User: A cysteine in the signature loop marks this site on a protein-tyrosine-phosphatase from Anolis carolinensis.

The target sequence is: HFPCQKIKYCLKNYIIFAEELKSYGVQEIFVLCTRGELSKCRVPNLLAAYQDHGFIVHHHPIPDGEAPDFAQCSVILNELRSSLEYNRKTLIHCYGGLGRSCLIAACLLLQLFDSVSPQQALDSLRDLRGPGAIQTIKQYNYLHDFREILATHMLTEGLIARSISR

The starting minibinder, with 63 residues, is: MSLIEKFKKNIIIVDPVTEEEVEELIKNGYINPKNTKIFKLGDRYALISIFSPDNKILKKLMK

Backbone model:
Amino acid sequence: HFPCQKIKYCLKNYIIFAEELKSYGVQEIFVLCTRGELSKCRVPNLLAAYQDHGFIVHHHPIPDGEAPDFAQCSVILNELRSSLEYNRKTLIHCYGGLGRSCLIAACLLLQLFDSVSPQQALDSLRDLRGPGAIQTIKQYNYLHDFREILATHMLTEGLIARSISR
Amino acid sequence: MSLIEKFKKNIIIVDPVTEEEVEELIKNGYINPKNTKIFKLGDRYALISIFSPDNKILKKLMK
């Protein structure tokens, strides 16, 4: 029951937001929303603003309510693993769509830690962001099938790479 | 440093949300407006949540 006016008086400023992220030590930013979403939300220049402040920006658009395809997910996760291996503080975000950034974070947990179940990853993100952290049935099913999806994709990439090298 | 410690230390999730979504998060106890910096970013609000040693997500995963 706190008044919305307290929230409404937060500053509308890319520069202040970027400086706050730098004060937390953020170095890499993964943006999962589309350029159309950035324009619709009145922040068409957000990626350029991040770049101007020296962030390493990874733009991987996923349509709202969707999950990434196999190749896209593999690229995103490899970049996230690389950022973590270099001990870089890393932001994952989208716009207006709960689910996409949380889905990617949950998939990262599953890839990094064999002992974490899909339900544990889901529950962890729902504790952070509420029941809407994984927002659609497609995203829910993707998370629960993730290890099978990843294993199949890795086998396919291995077969393609072996075929090319011969 | 282990990969779980690197994840705990380095991953931040911040999704800009609508005013109505912020109100719902406050109502359900997911954020405390007295202790949360909230930035208006375009027509959305960005909530910055930093993982800490006491973070619920990380404690569950570290069991």

What kind of evidence do we have?

Reply: Every structure and outcome here is computed, and none has been checked by experiment. Replacements are always in the binder, and each variant is compared with the reference, the best design so far.

User: L41, on the binder's second strand, touches target Y14, F17, L46 and Y95. Is the L41Y variant predicted to bind more or less avidly?

Reply: Far more avidly in the prediction, so it becomes the reference. The pose shifts, the tyrosine meets target N13, I16 and F17, and binder I13 gains a backbone hydrogen bond to target R129. A ring with a polar tip may suit this mixed surface, though the new pose could contribute too.

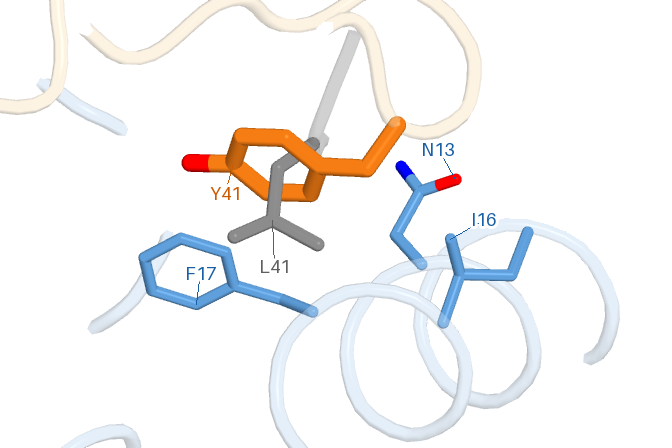
L41Y beside target N13, I16 and F17, with the old binder laid onto the new pose, the old side chain gray, the new one orange and target residues blue. Dashes in these pictures mark polar contacts in a single prediction; the text goes by what most predictions agree on, which may be fewer bonds.

User: Y41I replaces that tyrosine, giving an aliphatic side chain where the ring meets target N13, I16 and F17. Predict the effect on complex formation.

Reply: It is predicted to be disfavoured, so tyrosine stays. The pose moves again, and isoleucine contacts target F17, V43, L46 and Y95, much as leucine did. The bond from binder I13 to target R129 disappears, suggesting that aliphatic residues here support a less favourable arrangement.

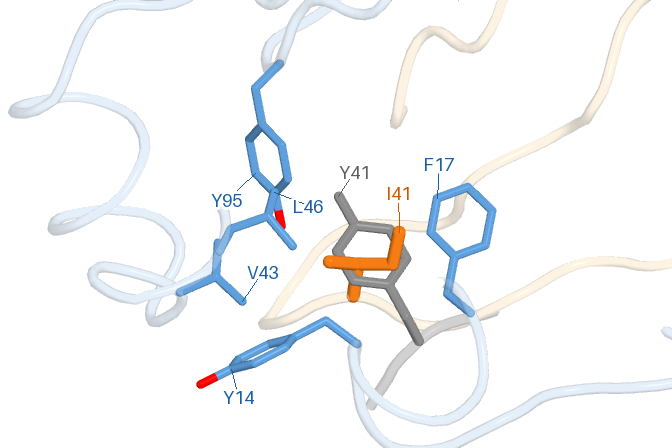
Y41I with target Y14, F17, V43, L46 and Y95, the old binder laid onto the new pose.

User: P16, on the binder's first strand, rests against target H93 and Y95 and has a backbone bond to G96. True or false: P16G would boost affinity.

Reply: True, predicted affinity rises, and this is the new reference. Glycine makes backbone hydrogen bonds with target G97 and the loop's cysteine, C94. Unlike proline, it has a backbone NH and great flexibility, which probably let the strand follow the loop.

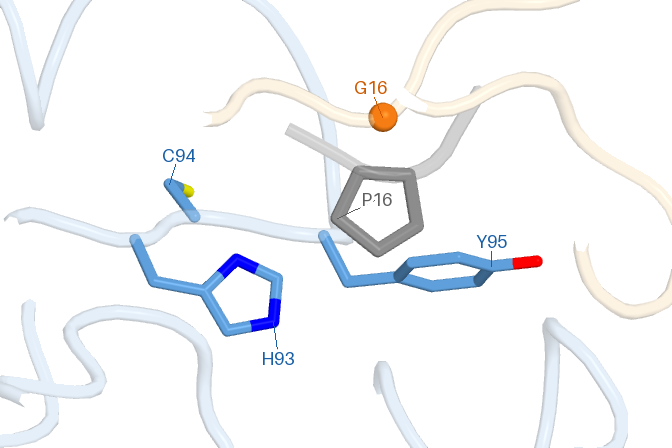
P16G beside target H93, C94 and Y95.

User: K9, in the binder's first helix, hydrogen-bonds through its backbone to target K89. In which direction does K9L push binding?

Reply: Sharply downward in the prediction, so lysine stays. The variant has no reliable placement on the target. Leucine could make the same backbone bond, so that contact does not explain the result.

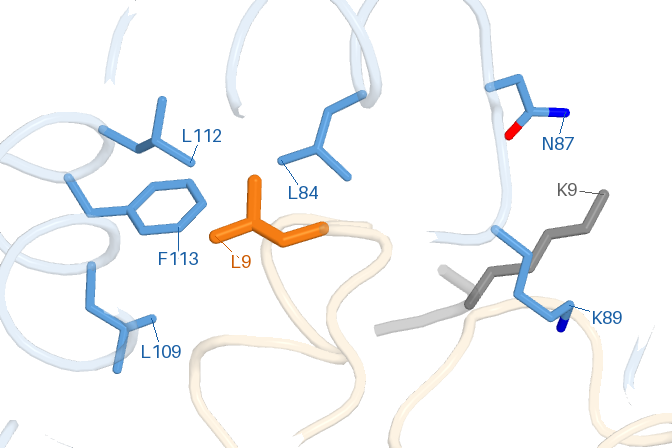
K9L laid onto the earlier design's pose, near target L84, N87, K89, L109, L112 and F113.

User: L3, in the same helix, touches target L112 and F113. Does L3I bind more or less avidly?

Reply: About equally, as modelled, and the reference is unchanged. Isoleucine keeps those partners and adds target L84. This hydrophobic patch seems to accept either shape.

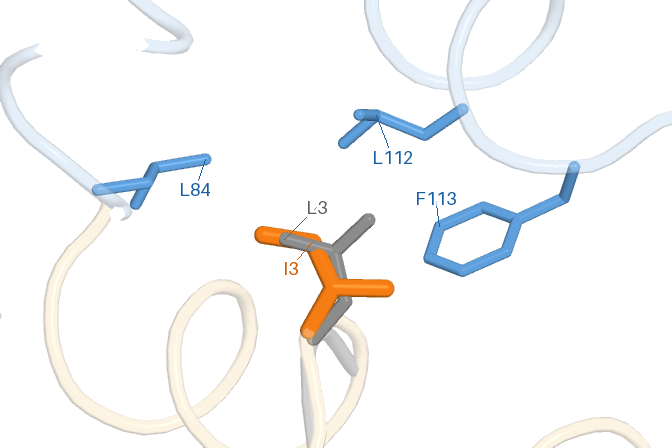
L3I with target L84, L112 and F113.

User: In the current reference, Y41 touches target N13, Y14, F17, V43 and Y95, with a backbone bond to Y95. What does Y41W do to complex formation?

Reply: It is predicted to be disfavoured, and tyrosine remains. Tryptophan lies against target F17, L46, H93 and Y95, without the N13 contact or the backbone bond. Binder D43 also loses its salt bridge to target R42. Aromatic character alone is apparently not enough.

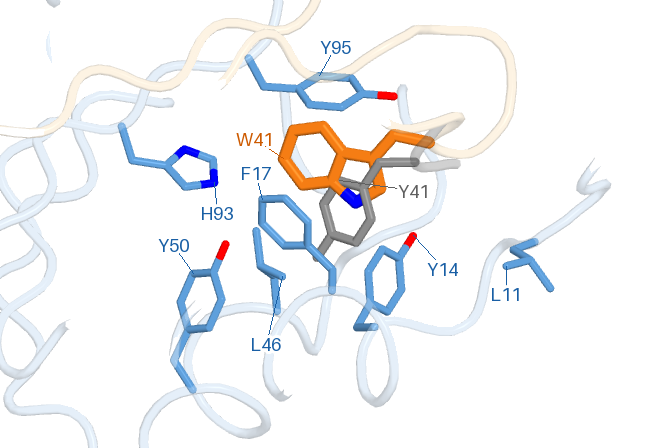
Y41W among target L11, Y14, F17, L46, Y50, H93 and Y95.

User: V14, on the first strand, touches target L91 and H93 and pairs with the backbone of I92 and C94. P33, in a binder loop, has no consistent partner. True or false: V14L+P33K raises affinity.

Reply: False; predicted affinity falls steeply, and neither is kept. Leucine adds target F17 while lysine finds no lasting contact, and binder G16 loses its bonds to target C94 and G97. Extra bulk may displace the strand, or losing proline may loosen the binder's loop; this variant cannot separate them.

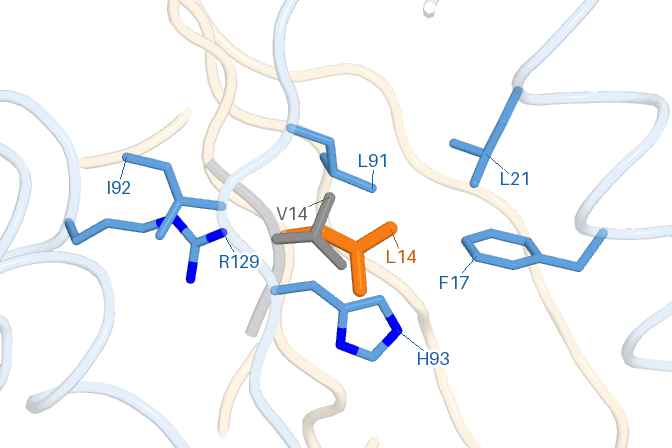
V14L with target F17, L21, L91, I92, H93 and R129.

User: F7, in the first helix, sits against target L108 and L109. Which way does F7Y move binding?

Reply: Far downward, by prediction, so phenylalanine stays. Tyrosine retains those contacts and hydrogen-bonds to the backbone of target A105. Burying a hydroxyl among hydrophobic residues probably costs more than that bond returns.

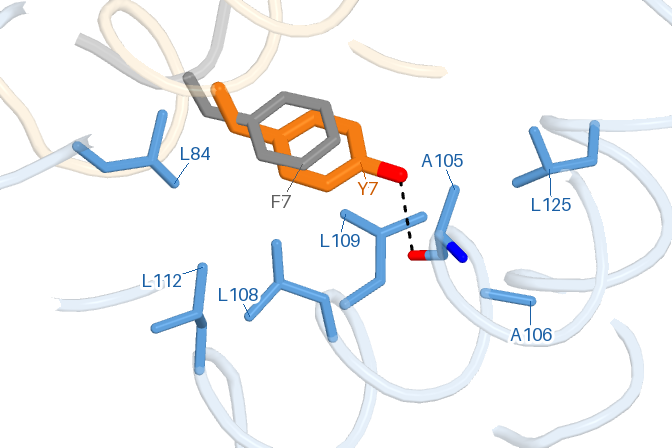
F7Y among target L84, A105, A106, L108, L109, L112 and L125.

User: I11, on the first strand, touches target L84, while V14 lies against target L91 and H93. Is I11L+V14R more or less avid?

Reply: Much less avid in the prediction, and both are dropped. No dependable pose emerges. A long, charged arginine may fit poorly in valine's place, but the leucine could also be responsible.

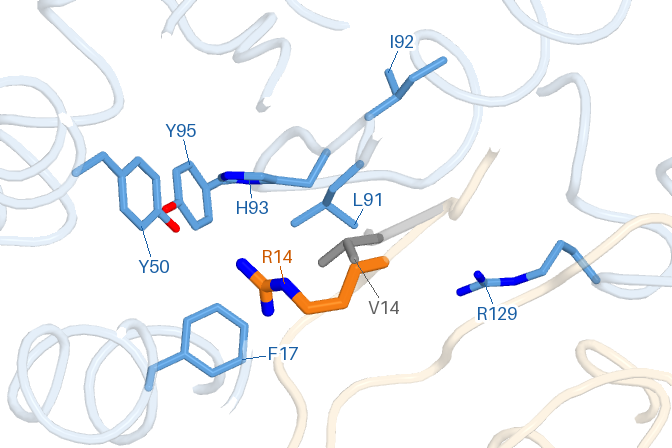
V14R with target F17, Y50, L91, I92, H93, Y95 and R129.

User: Y41E puts an acid where the ring contacts target N13, Y14, F17, V43 and Y95. What is expected for complex formation?

Reply: It is predicted to be disfavoured, leaving the reference as it is. Glutamate touches only target N13 and I16. Of the residues tried here, only tyrosine reaches both polar N13 and aromatic F17, which may explain its advantage.

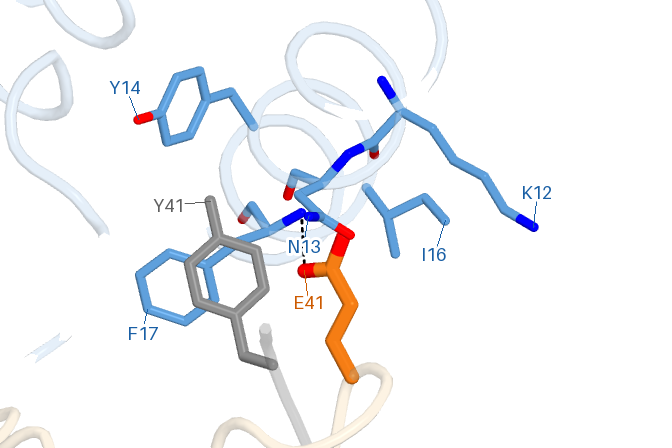
Y41E near target K12, N13, Y14, I16 and F17, the old binder laid onto the new pose.

User: I11 touches target L84, and N35, in a binder loop, just grazes target L128. True or false: I11F+N35M improves affinity.

Reply: False; computed affinity drops a long way, so neither carries forward. Phenylalanine reaches target L80, I92, A105 and L108, while methionine still only brushes L128. The pose shifts, and binder L3 loses target F113. The ring may wedge the partners out of alignment, though its effect is not isolated.

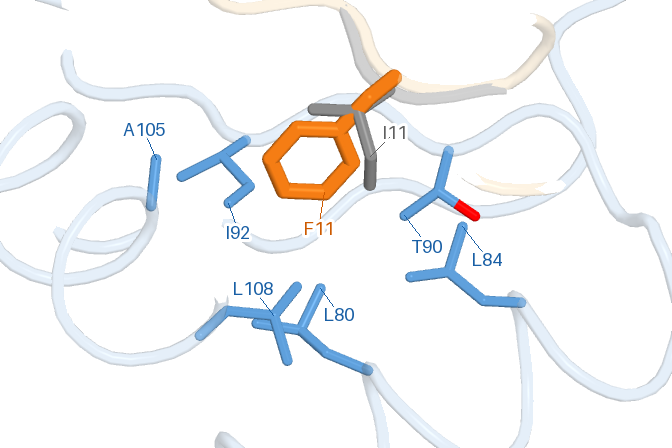
I11F with target L80, L84, T90, I92, A105 and L108.

User: V14I adds a carbon to the valine that touches target L91 and H93. Where does it send binding?

Reply: Steeply downward in the prediction, so valine stays. Isoleucine keeps the strand pairing and adds target F17, but binder N10 loses a hydrogen bond to target K89, and binder F39 loses target I16. Every larger residue tried here comes with a large decline, and this single replacement suggests that space is tight.

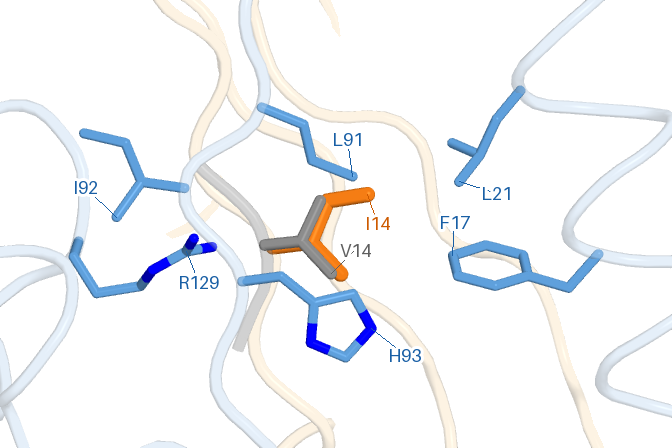
V14I with target F17, L21, L91, I92, H93 and R129.

User: L3 touches target L112 and F113, and I48, on the third strand, touches target F17 and Y24. Does L3I+I48M bind more or less avidly?

Reply: More avidly, as predicted, and both enter the reference. Isoleucine again adds target L84, while methionine contacts target F2, L21 and Y24. Since L3I alone makes little difference, I48M probably supplies the gain, its flexible chain reaching further among these hydrophobic residues.

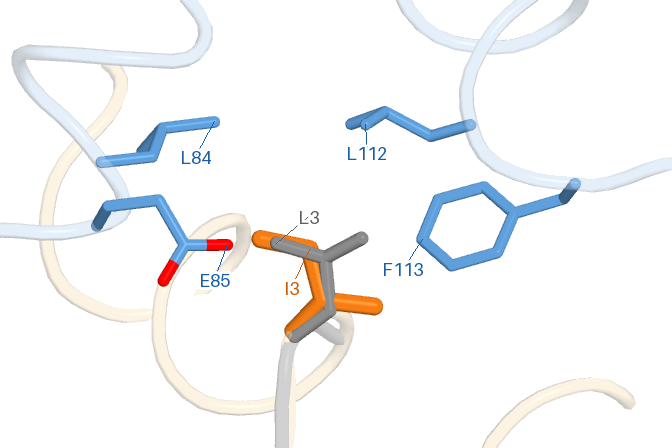
L3I beside target L84, E85, L112 and F113.

User: D15, on the first strand, touches target L98, hydrogen-bonds to S101 and forms a salt bridge with R129. How does D15N affect complex formation?

Reply: It is predicted to be strongly disfavoured, so aspartate stays. Asparagine holds no stable contact, and binder V17 loses target L98. The side chains are similar in size, which points to the negative charge as the likely anchor.

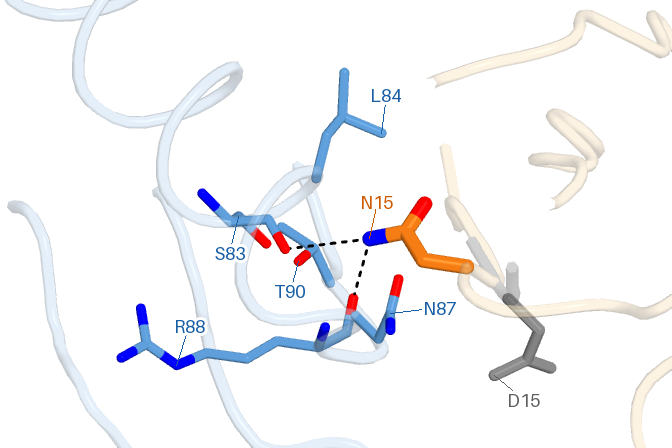
D15N with target S83, L84, N87, R88 and T90, the old binder laid onto the new pose.

User: M48 contacts target F2, L21 and Y24, and L61, in the third helix, contacts target F113 and V116. True or false: M48F+L61R boosts affinity.

Reply: False; predicted affinity goes down, and the reference stands. Phenylalanine keeps target L21 and Y24 but misses F2, and arginine has no settled partner. Either the rigid ring or a charge at a hydrophobic patch could account for the decline.

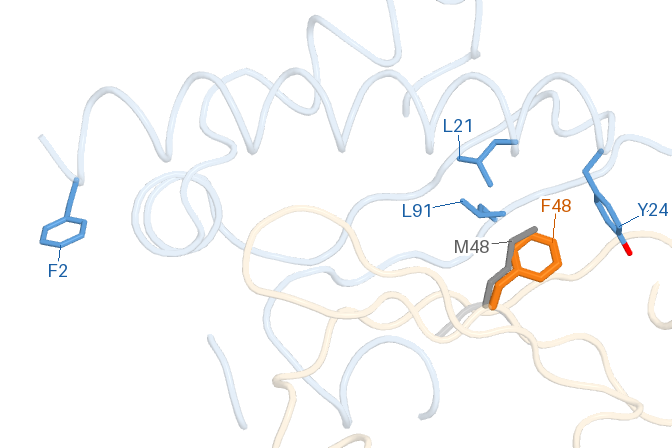
M48F with target F2, L21, Y24 and L91.

User: F51, in a binder loop, rests on target L125 and L128. In which direction does F51N push binding?

Reply: Far downward, according to the prediction, so phenylalanine is retained. Asparagine makes no persistent contact, and binder K9 and N10 lose hydrogen bonds to target K89. A small polar side chain probably cannot cover the leucines as the ring does.

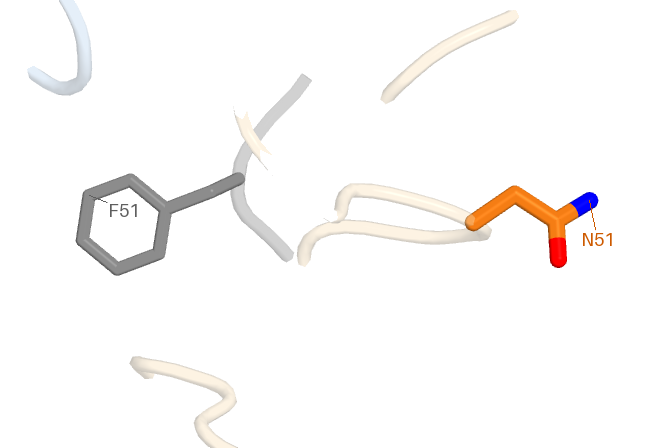
F51N, with the old binder laid onto the new pose and no target residue close enough to draw.

User: Which design comes out best overall?

Reply: The one carrying L3I+P16G+L41Y+I48M. It has a confidently modelled interface and is predicted to bind far better than the start.

Its sequence is: MSIIEKFKKNIIIVDGVTEEEVEELIKNGYINPKNTKIFKYGDRYALMSIFSPDNKILKKLMK

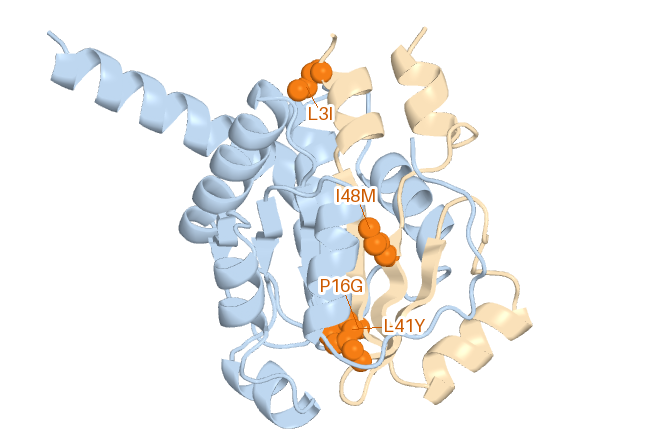
The whole final complex, with the target pale blue, the binder pale orange and side chains that differ from the start as orange spheres.

User: What does this target want from a binder?

Reply: The predictions favour a strand that pairs with the target's backbone from T90 to C94. Along it, they favour the binder's compact V14, a charged D15 facing target S101 and R129, and G16 against the cysteine loop. I11 is best left alone, although it changes only in paired replacements.

Around that strand, they favour hydrophobic binder residues of the right shape: F7 on target L108 and L109, F51 on L125 and L128, and flexible M48 on F2, L21 and Y24. Binder position 3 takes leucine or isoleucine, L61 covers target F113 and V116, and position 41 prefers tyrosine, spanning target N13 and F17.

In the binder, the predictions argue against extra bulk at 14, a hydroxyl at 7, a neutral amide at 15 or 51, and leucine at 9. Added contacts alone are a poor guide, since several variants gain them locally while predicted binding falls.